# A minibinder on the strands of a Vibrio DUF4251 protein

The surface this binder covers is a set of β-strands and neighbouring loops on a DUF4251 domain-containing protein from Vibrio. Exposed hydrophobic side chains lie there among lysines and other polar residues. The 72-residue minibinder meets them with two helices and stretches of loop.

Target sequence: MRRLILVASMLASFGVFASQGSEFSKLTPHEALDEANAMFRTGEASIQVKPTKIVGQFKDGSLGAVPLEKEFLVSIAPYLNKMHPCDMHLPTGCTGELQNEKMGVTVYDKDSHRQLLFKMAKTNPNGFIDLWLPRDREHLEIIVNYKGKKATKVIGTSIMDNTCITDMKLESVS

Starting binder: QQDLEDFFLFEDWEEEDAELFREAARRYMERNPDFHLSVDEDGQAYDTELLQRFQDGSFPEFFRLYEEAQRQ

The predicted pose of the binder on its target:
Amino acid sequence: MRRLILVASMLASFGVFASQGSEFSKLTPHEALDEANAMFRTGEASIQVKPTKIVGQFKDGSLGAVPLEKEFLVSIAPYLNKMHPCDMHLPTGCTGELQNEKMGVTVYDKDSHRQLLFKMAKTNPNGFIDLWLPRDREHLEIIVNYKGKKATKVIGTSIMDNTCITDMKLESVS
Amino acid sequence: QQDLEDFFLFEDWEEEDAELFREAARRYMERNPDFHLSVDEDGQAYDTELLQRFQDGSFPEFFRLYEEAQRQ
Repeated sequence: MRRLILVASMLASFGVFASQGSEFSKLTPHEALDEANAMFRTGEASIQVKPTKIVGQFKDGSLGAVPLEKEFLVSIAPYLNKMHPCDMHLPTGCTGELQNEKMGVTVYDKDSHRQLLFKMAKTNPNGFIDLWLPRDREHLEIIVNYKGKKATKVIGTSIMDNTCITDMKLESVS
Repeated sequence: QQDLEDFFLFEDWEEEDAELFREAARRYMERNPDFHLSVDEDGQAYDTELLQRFQDGSFPEFFRLYEEAQRQ
């Protein structure tokens, strides 16, 4: 009985290389965002959310991309005292003031007069809540409730719109 | 009396905190028997006119009562 294991094993190793970028590119949009949030400030990747894709530059030097075809992804960081401006979200680097905080979130389409989203959410460790919204809307009103305070903003979900919203100041309701 | 617990979708909340919020909502509804929300088959609030009034007044109050209950 002859053993050919060593040569076959070495050839198999040479035949298959998976990069961090190629593995990232196989993910669904929701999975890609989950991975990006998990890598917040770890130095493992720089991941950016664009209107039409999530793109990553990884520690192994590879690049990856996940298309955003069905939904628009926008991330919000409501604040009490201090905000850091951001137009295109980087889940791995952008930081909001209110981290791991419980908030109520509503999204209302002002053109169709329909509620699109109503949930009790929690900001990620990066200080953001991520919202998966219909594409190509012009007047979506985002309403955040936190500790008896409210913030509102009207956004669009086109290829020209921001994926990072940091100017939602929470103010007392009256 | 409408049961608001069935339409609140809690994302990453501890169950104890979700239950406190539901209790706060129930107490508000007891004090405001004319208030009401419709919920569609996916658990989303449906009735834009009523939802507007909810968002402008009673939802911030639910959240405030919840936060007060947590401090006890």

All structures and effects described here come from computation, not from experiment. Each mutant is compared with the reference, the best design up to that point, and every substitution is in the binder.

## The N-terminal loop and first helix

With F8E+E14D, predicted binding is much weaker. In the reference, loop residue Phe8 rests on target Phe118 and Met120, while Glu14 forms salt bridges with target Lys102 and Lys122. The mutant cannot be placed reliably. A charge on a hydrophobic patch is a plausible cause, as is the shorter reach of aspartate, but the pair does not separate them.

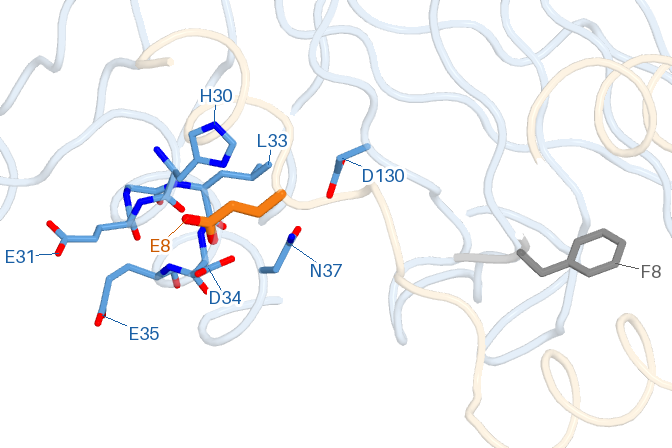
F8E laid onto the reference pose, with target His30 to Glu35, Asn37 and Asp130; in close-ups the old side chain is gray, the new one orange and the target's residues blue. Each close-up shows one of several predicted models, with close polar atoms joined by dashes; the text goes by what most predictions agree on, which may be fewer bonds.

Y28F leaves computed binding essentially unchanged. Neither ring at this first-helix position touches the target consistently, so the hydroxyl seems to matter little. Elsewhere, binder Asp40 gains a salt bridge with target Arg114 and binder Ala45 a backbone-to-backbone hydrogen bond with target Gln115, without net benefit. Tyr28 stays.

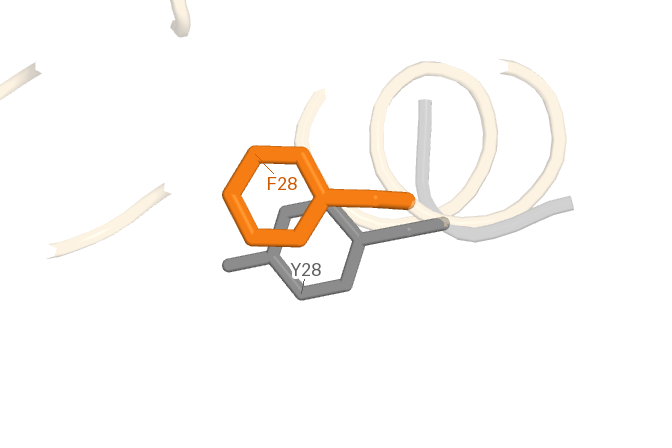
Y28F, with no target residue near enough to be drawn.

E11L+D12Y is far less likely to bind, by the model. Binder Glu11 lies against target Lys119, pairs with its charge and shares a backbone hydrogen bond with target Met120. Binder Asp12 touches target Lys122. The mutant has no dependable pose, perhaps because it strips negative charge from a loop facing lysines.

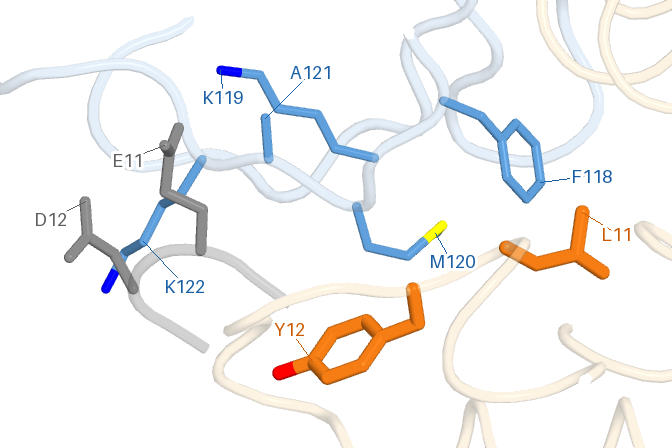
E11L+D12Y laid onto the reference pose, with target Phe118 through Lys122.

## Along the second helix

Computed binding goes down sharply with E67D. Glu67, late in the second helix, leans on target Lys147, whereas the aspartate version finds no convincing placement. The charge is the same, so side-chain length may matter, or aspartate's poorer fit in helices. This modest contact hardly explains so large a loss.

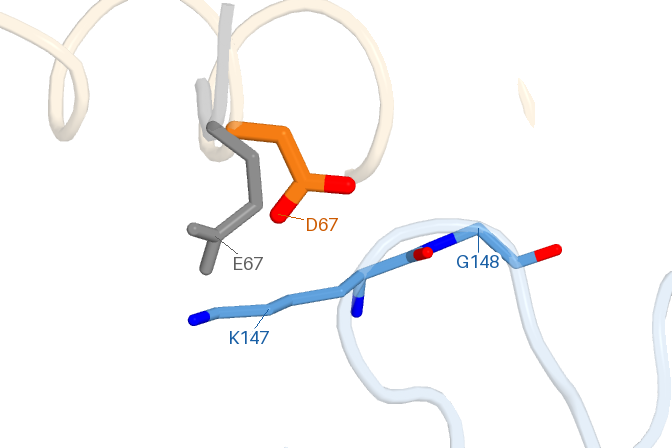
E67D, with target Lys147 and Gly148.

Q52K+Q55L is expected to be a much stronger binder. Gln52 has no lasting contact, but Lys52 lies across target Tyr108 and Ile143 and forms a salt bridge with target Glu141. Leu55 keeps the contact Gln55 has with Ile143, adds target Thr106 and hydrogen-bonds through its backbone to target Asn145. Binder Gln44 also settles against target Gln115.

Lysine suits such a spot because its hydrocarbon stem can cover nonpolar surface while its tip reaches an acid. Leucine likewise matches an isoleucine neighbour. Either or both may be responsible, and the pair is carried into the new reference.

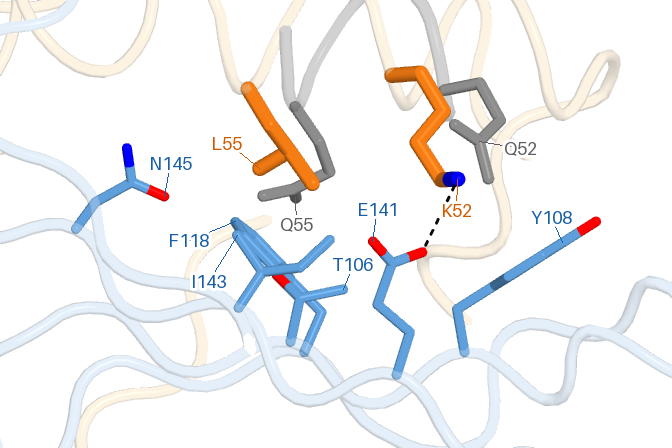
Q52K+Q55L, with target Thr106, Tyr108, Phe118, Glu141, Ile143 and Asn145.

The modelled interface deteriorates badly with D3E+L51N. Position 3, in the N-terminal loop, stays clear of the target with either acid. Leu51 sits against target Gln115, while Asn51 only grazes it and target Tyr108. Binder Leu55 also loses target Ile143, and the backbone of binder Asp12 loses a hydrogen bond to target Lys122. The contacts suggest that polar asparagine loosens the helix's packing, though D3E cannot be ruled out.

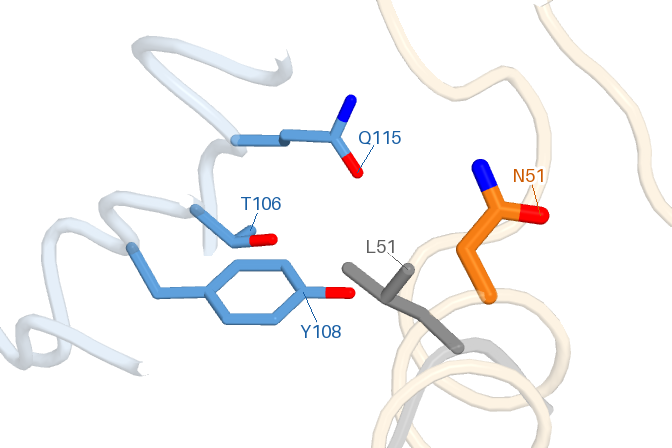
L51N, with target Thr106, Tyr108 and Gln115.

## Around target Met120

For W13Q+F63I, predicted binding is far weaker. Loop residue Trp13 covers target Lys102, Met120 and Ala121 and hydrogen-bonds to the target backbone. Phe63, from the second helix, contacts target Met103, Met120 and Asn145. Both rings thus flank Met120, whose flexible, sulfur-bearing side chain packs well against aromatics. With both gone, no trustworthy pose emerges, probably because the smaller replacements cover less of this surface.

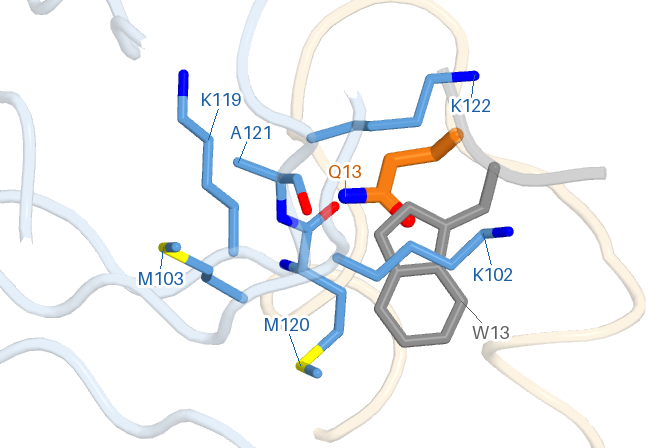
W13Q laid onto the reference pose, with target Lys102, Met103 and Lys119 through Lys122.

E11H+F63I is also expected to be a much weaker binder. It adopts a different pose, in which Ile63 makes no persistent contact. His11 gives up the ties of Glu11 to target Lys119 and Met120, touching target Leu117 and Phe118 and hydrogen-bonding to the Phe118 backbone instead. The new contacts apparently do not make up for those lost.

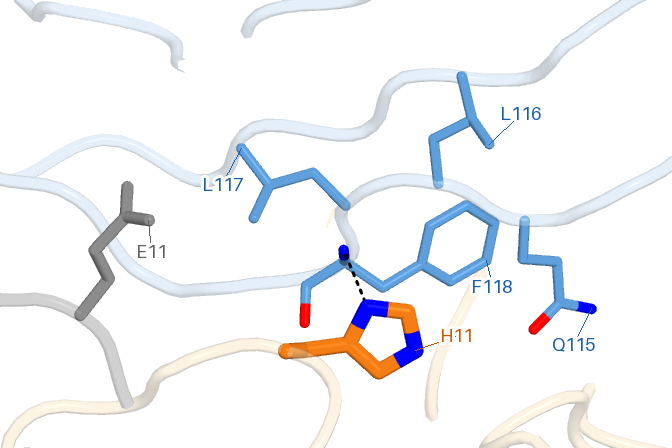
E11H, with the reference binder laid onto the new pose and target Gln115 through Phe118 drawn.

With E14A+F63I, computed binding again drops steeply, and the pose is uncertain. Alanine cannot form the salt bridges of Glu14 with target Lys102 and Lys122, and isoleucine lacks the flat ring that Phe63 lays on target Met103 and Met120. F63I is common to three large losses, which makes it a suspect. However, each of its partners also replaces an interface residue, so its own cost is unknown.

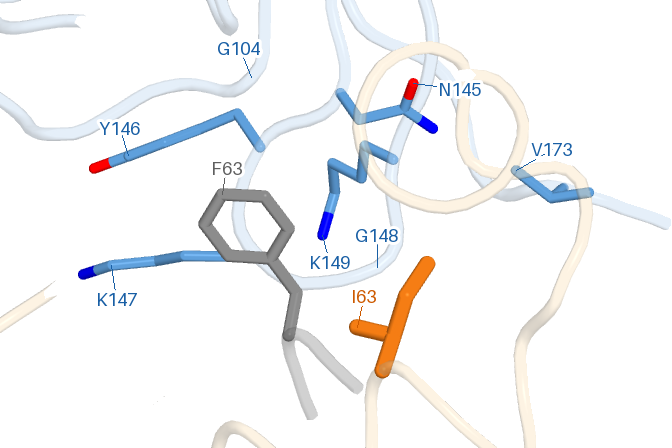
F63I laid onto the reference pose, with target Gly104, Asn145 through Lys149, and Val173.

## The second helix near target Tyr108 and Val173

T48Q makes the design much less likely to bind, by the model. Thr48, early in the second helix, rests against target Tyr108. With the longer glutamine there, the binder has no credible placement, and the contacts do not reveal why.

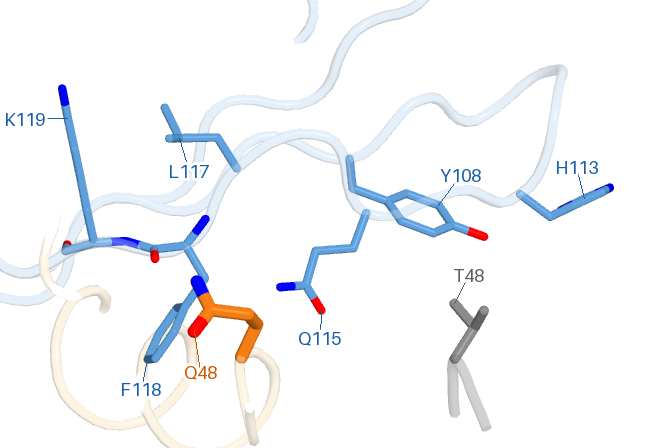
T48Q laid onto the reference pose, with target Tyr108, His113, Gln115 and Leu117 through Lys119.

With T48Q+P60V, the modelled interface improves greatly. Gln48 keeps the contact with target Tyr108, reaches target His113 and hydrogen-bonds to its backbone. Val60 touches target Val173, just as Pro60 does. The pose shifts, bringing binder Phe10 and Trp13 onto target Phe118, with Trp13 also bonding to its backbone. Meanwhile binder Phe7 leaves Phe118, and binder Phe8 and Leu9 lose their links to target Met120.

Since T48Q alone fares poorly, P60V makes the difference in this background, although it is not tested by itself. Proline lacks the backbone NH that a helix uses for hydrogen bonding, so replacing it may let the helix settle where Gln48 fits. A substitution's value can depend on another some distance away. Both enter the reference.

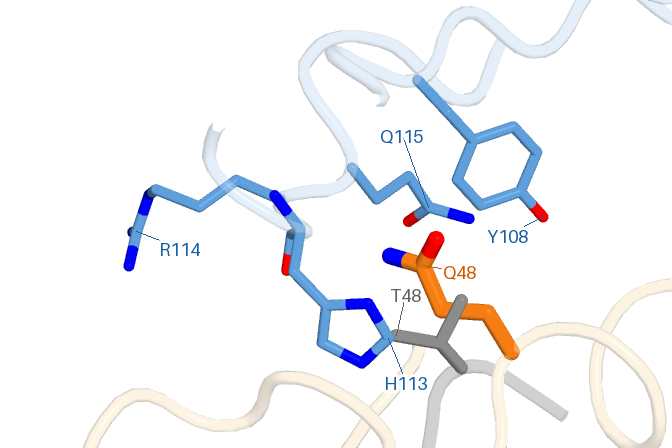
T48Q in the T48Q+P60V mutant, with target Tyr108, His113, Arg114 and Gln115.

## Around target Phe118 and His113

F8L gives stronger predicted binding. Leu8 contacts target Phe118, as Phe8 does in the shifted pose, so the contacts alone do not account for the gain. A smaller nonpolar side chain may fit more comfortably here. Together with the earlier loss involving F8E, this suggests that position 8 favors hydrophobic character without needing a ring. Leu8 joins the reference.

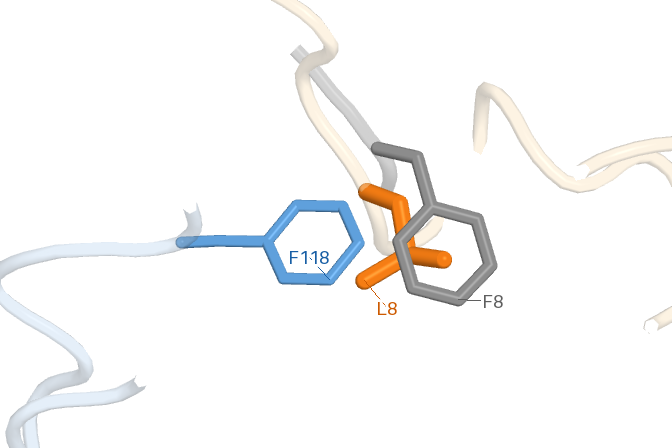
F8L, with target Phe118.

Computed binding goes far down with D17G+F21L. In the first helix, Asp17 pairs with target Lys102 and touches Met120, while Phe21 lies on target Phe118. The model cannot position this mutant with confidence. Glycine removes the charge and tends to destabilize helices, and leucine gives up an aromatic contact, so either could contribute.

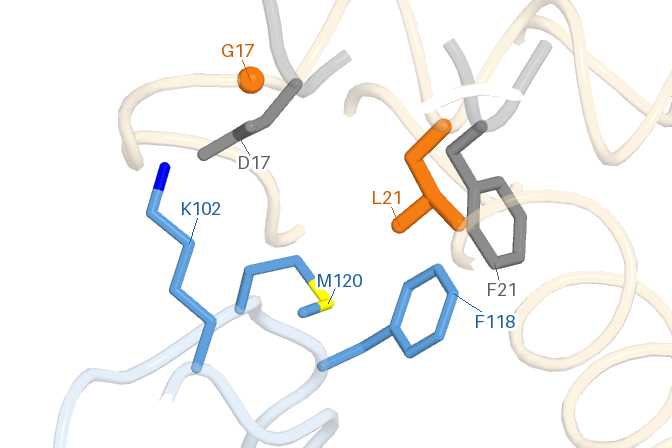
D17G+F21L, with target Lys102, Phe118 and Met120.

The modelled interface deteriorates severely with A45G+Q48K. The backbone of loop residue Ala45 hydrogen-bonds to target His113, but Gly45 merely brushes target Arg114. Unlike Gln48, Lys48 holds on to neither target Tyr108 nor His113. Nearby, binder Asp42 loses its salt bridge with Arg114, and binder Gln44 loses its contact with Arg114 and its bond to the target Gln115 backbone. Glycine may make the loop too flexible, or lysine may be unwelcome near the positive arginine.

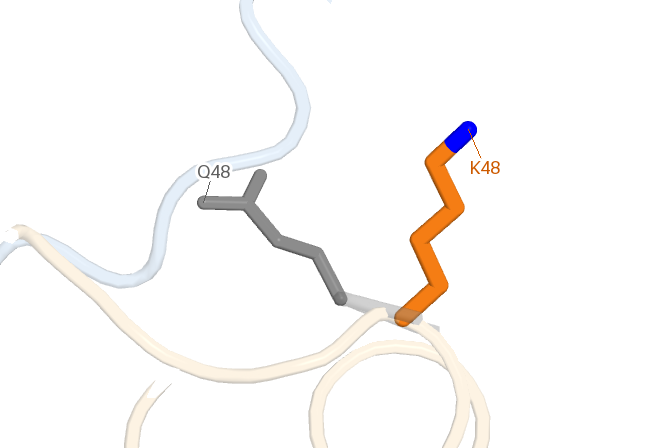
Q48K, with the reference binder laid onto the new pose and no target residue near enough to be drawn.

L55R+F59I is expected to be a far weaker binder. In the reference, Leu55 now contacts target Phe118, and Phe59 spans target Gly104, Phe118, Met120 and Asn145. No reliable pose is found for the mutant. Arginine brings charge to a hydrophobic patch, and branched isoleucine may fill the space over Gly104 less well than a flat ring.

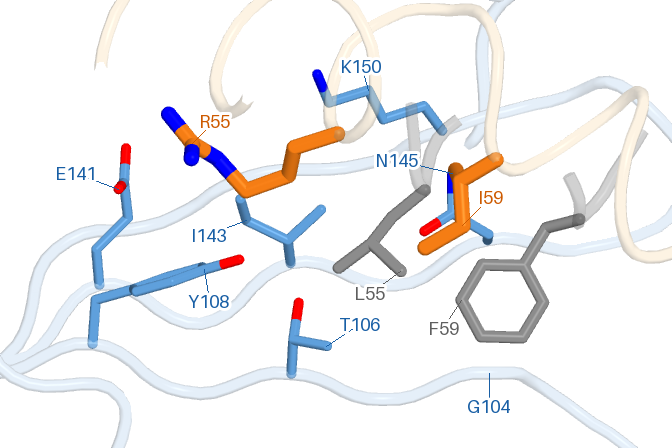
L55R+F59I laid onto the reference pose, with target Gly104, Thr106, Tyr108, Glu141, Ile143, Asn145 and Lys150.

## The whole interface

The best design overall carries F8L+T48Q+Q52K+Q55L+P60V. Its interface is modelled with confidence, and its predicted binding is much stronger than that of the starting design.

Best binder: QQDLEDFLLFEDWEEEDAELFREAARRYMERNPDFHLSVDEDGQAYDQELLKRFLDGSFVEFFRLYEEAQRQ

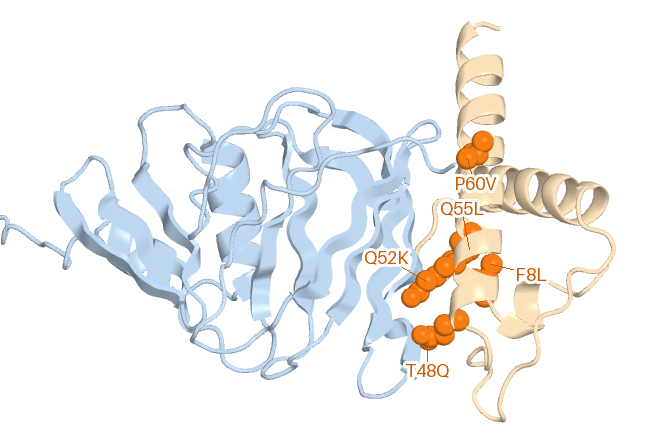
The whole final complex, with the target in pale blue, the binder in pale orange and side chains that differ from the start as orange spheres.

The predictions favor a hydrophobic cover over target Phe118 and Met120. Binder Leu8, Phe10, Phe21 and Leu55 meet Phe118, Phe62 and Phe63 meet Met120, and Trp13 and Phe59 touch both. Leucine serves well at positions 8 and 55, whereas the rings at 13, 21, 59 and 63 look worth keeping, though each is replaced only alongside another substitution.

Around this centre, the model favors complementary charges. Binder Asp17, Asp42, Asp56 and Glu67 pair with target Lys102, Arg114, Lys150 and Lys147 respectively, and binder Lys52 pairs with target Glu141. Binder Leu51 adds nonpolar contact with target Tyr108, while the loop at binder positions 44 to 46 hydrogen-bonds to target His113 and Gln115. Glutamine at 48 is favored when valine also replaces proline at 60.

The predictions argue against shortening Glu67 or introducing Gln48 alone. Less certainly, since the evidence comes from paired substitutions, they also discourage charged or polar side chains at 8, 51 and 55, glycine at 17 or 45, lysine at 48, and removing the acids of the N-terminal loop that face the target's lysines in the starting pose.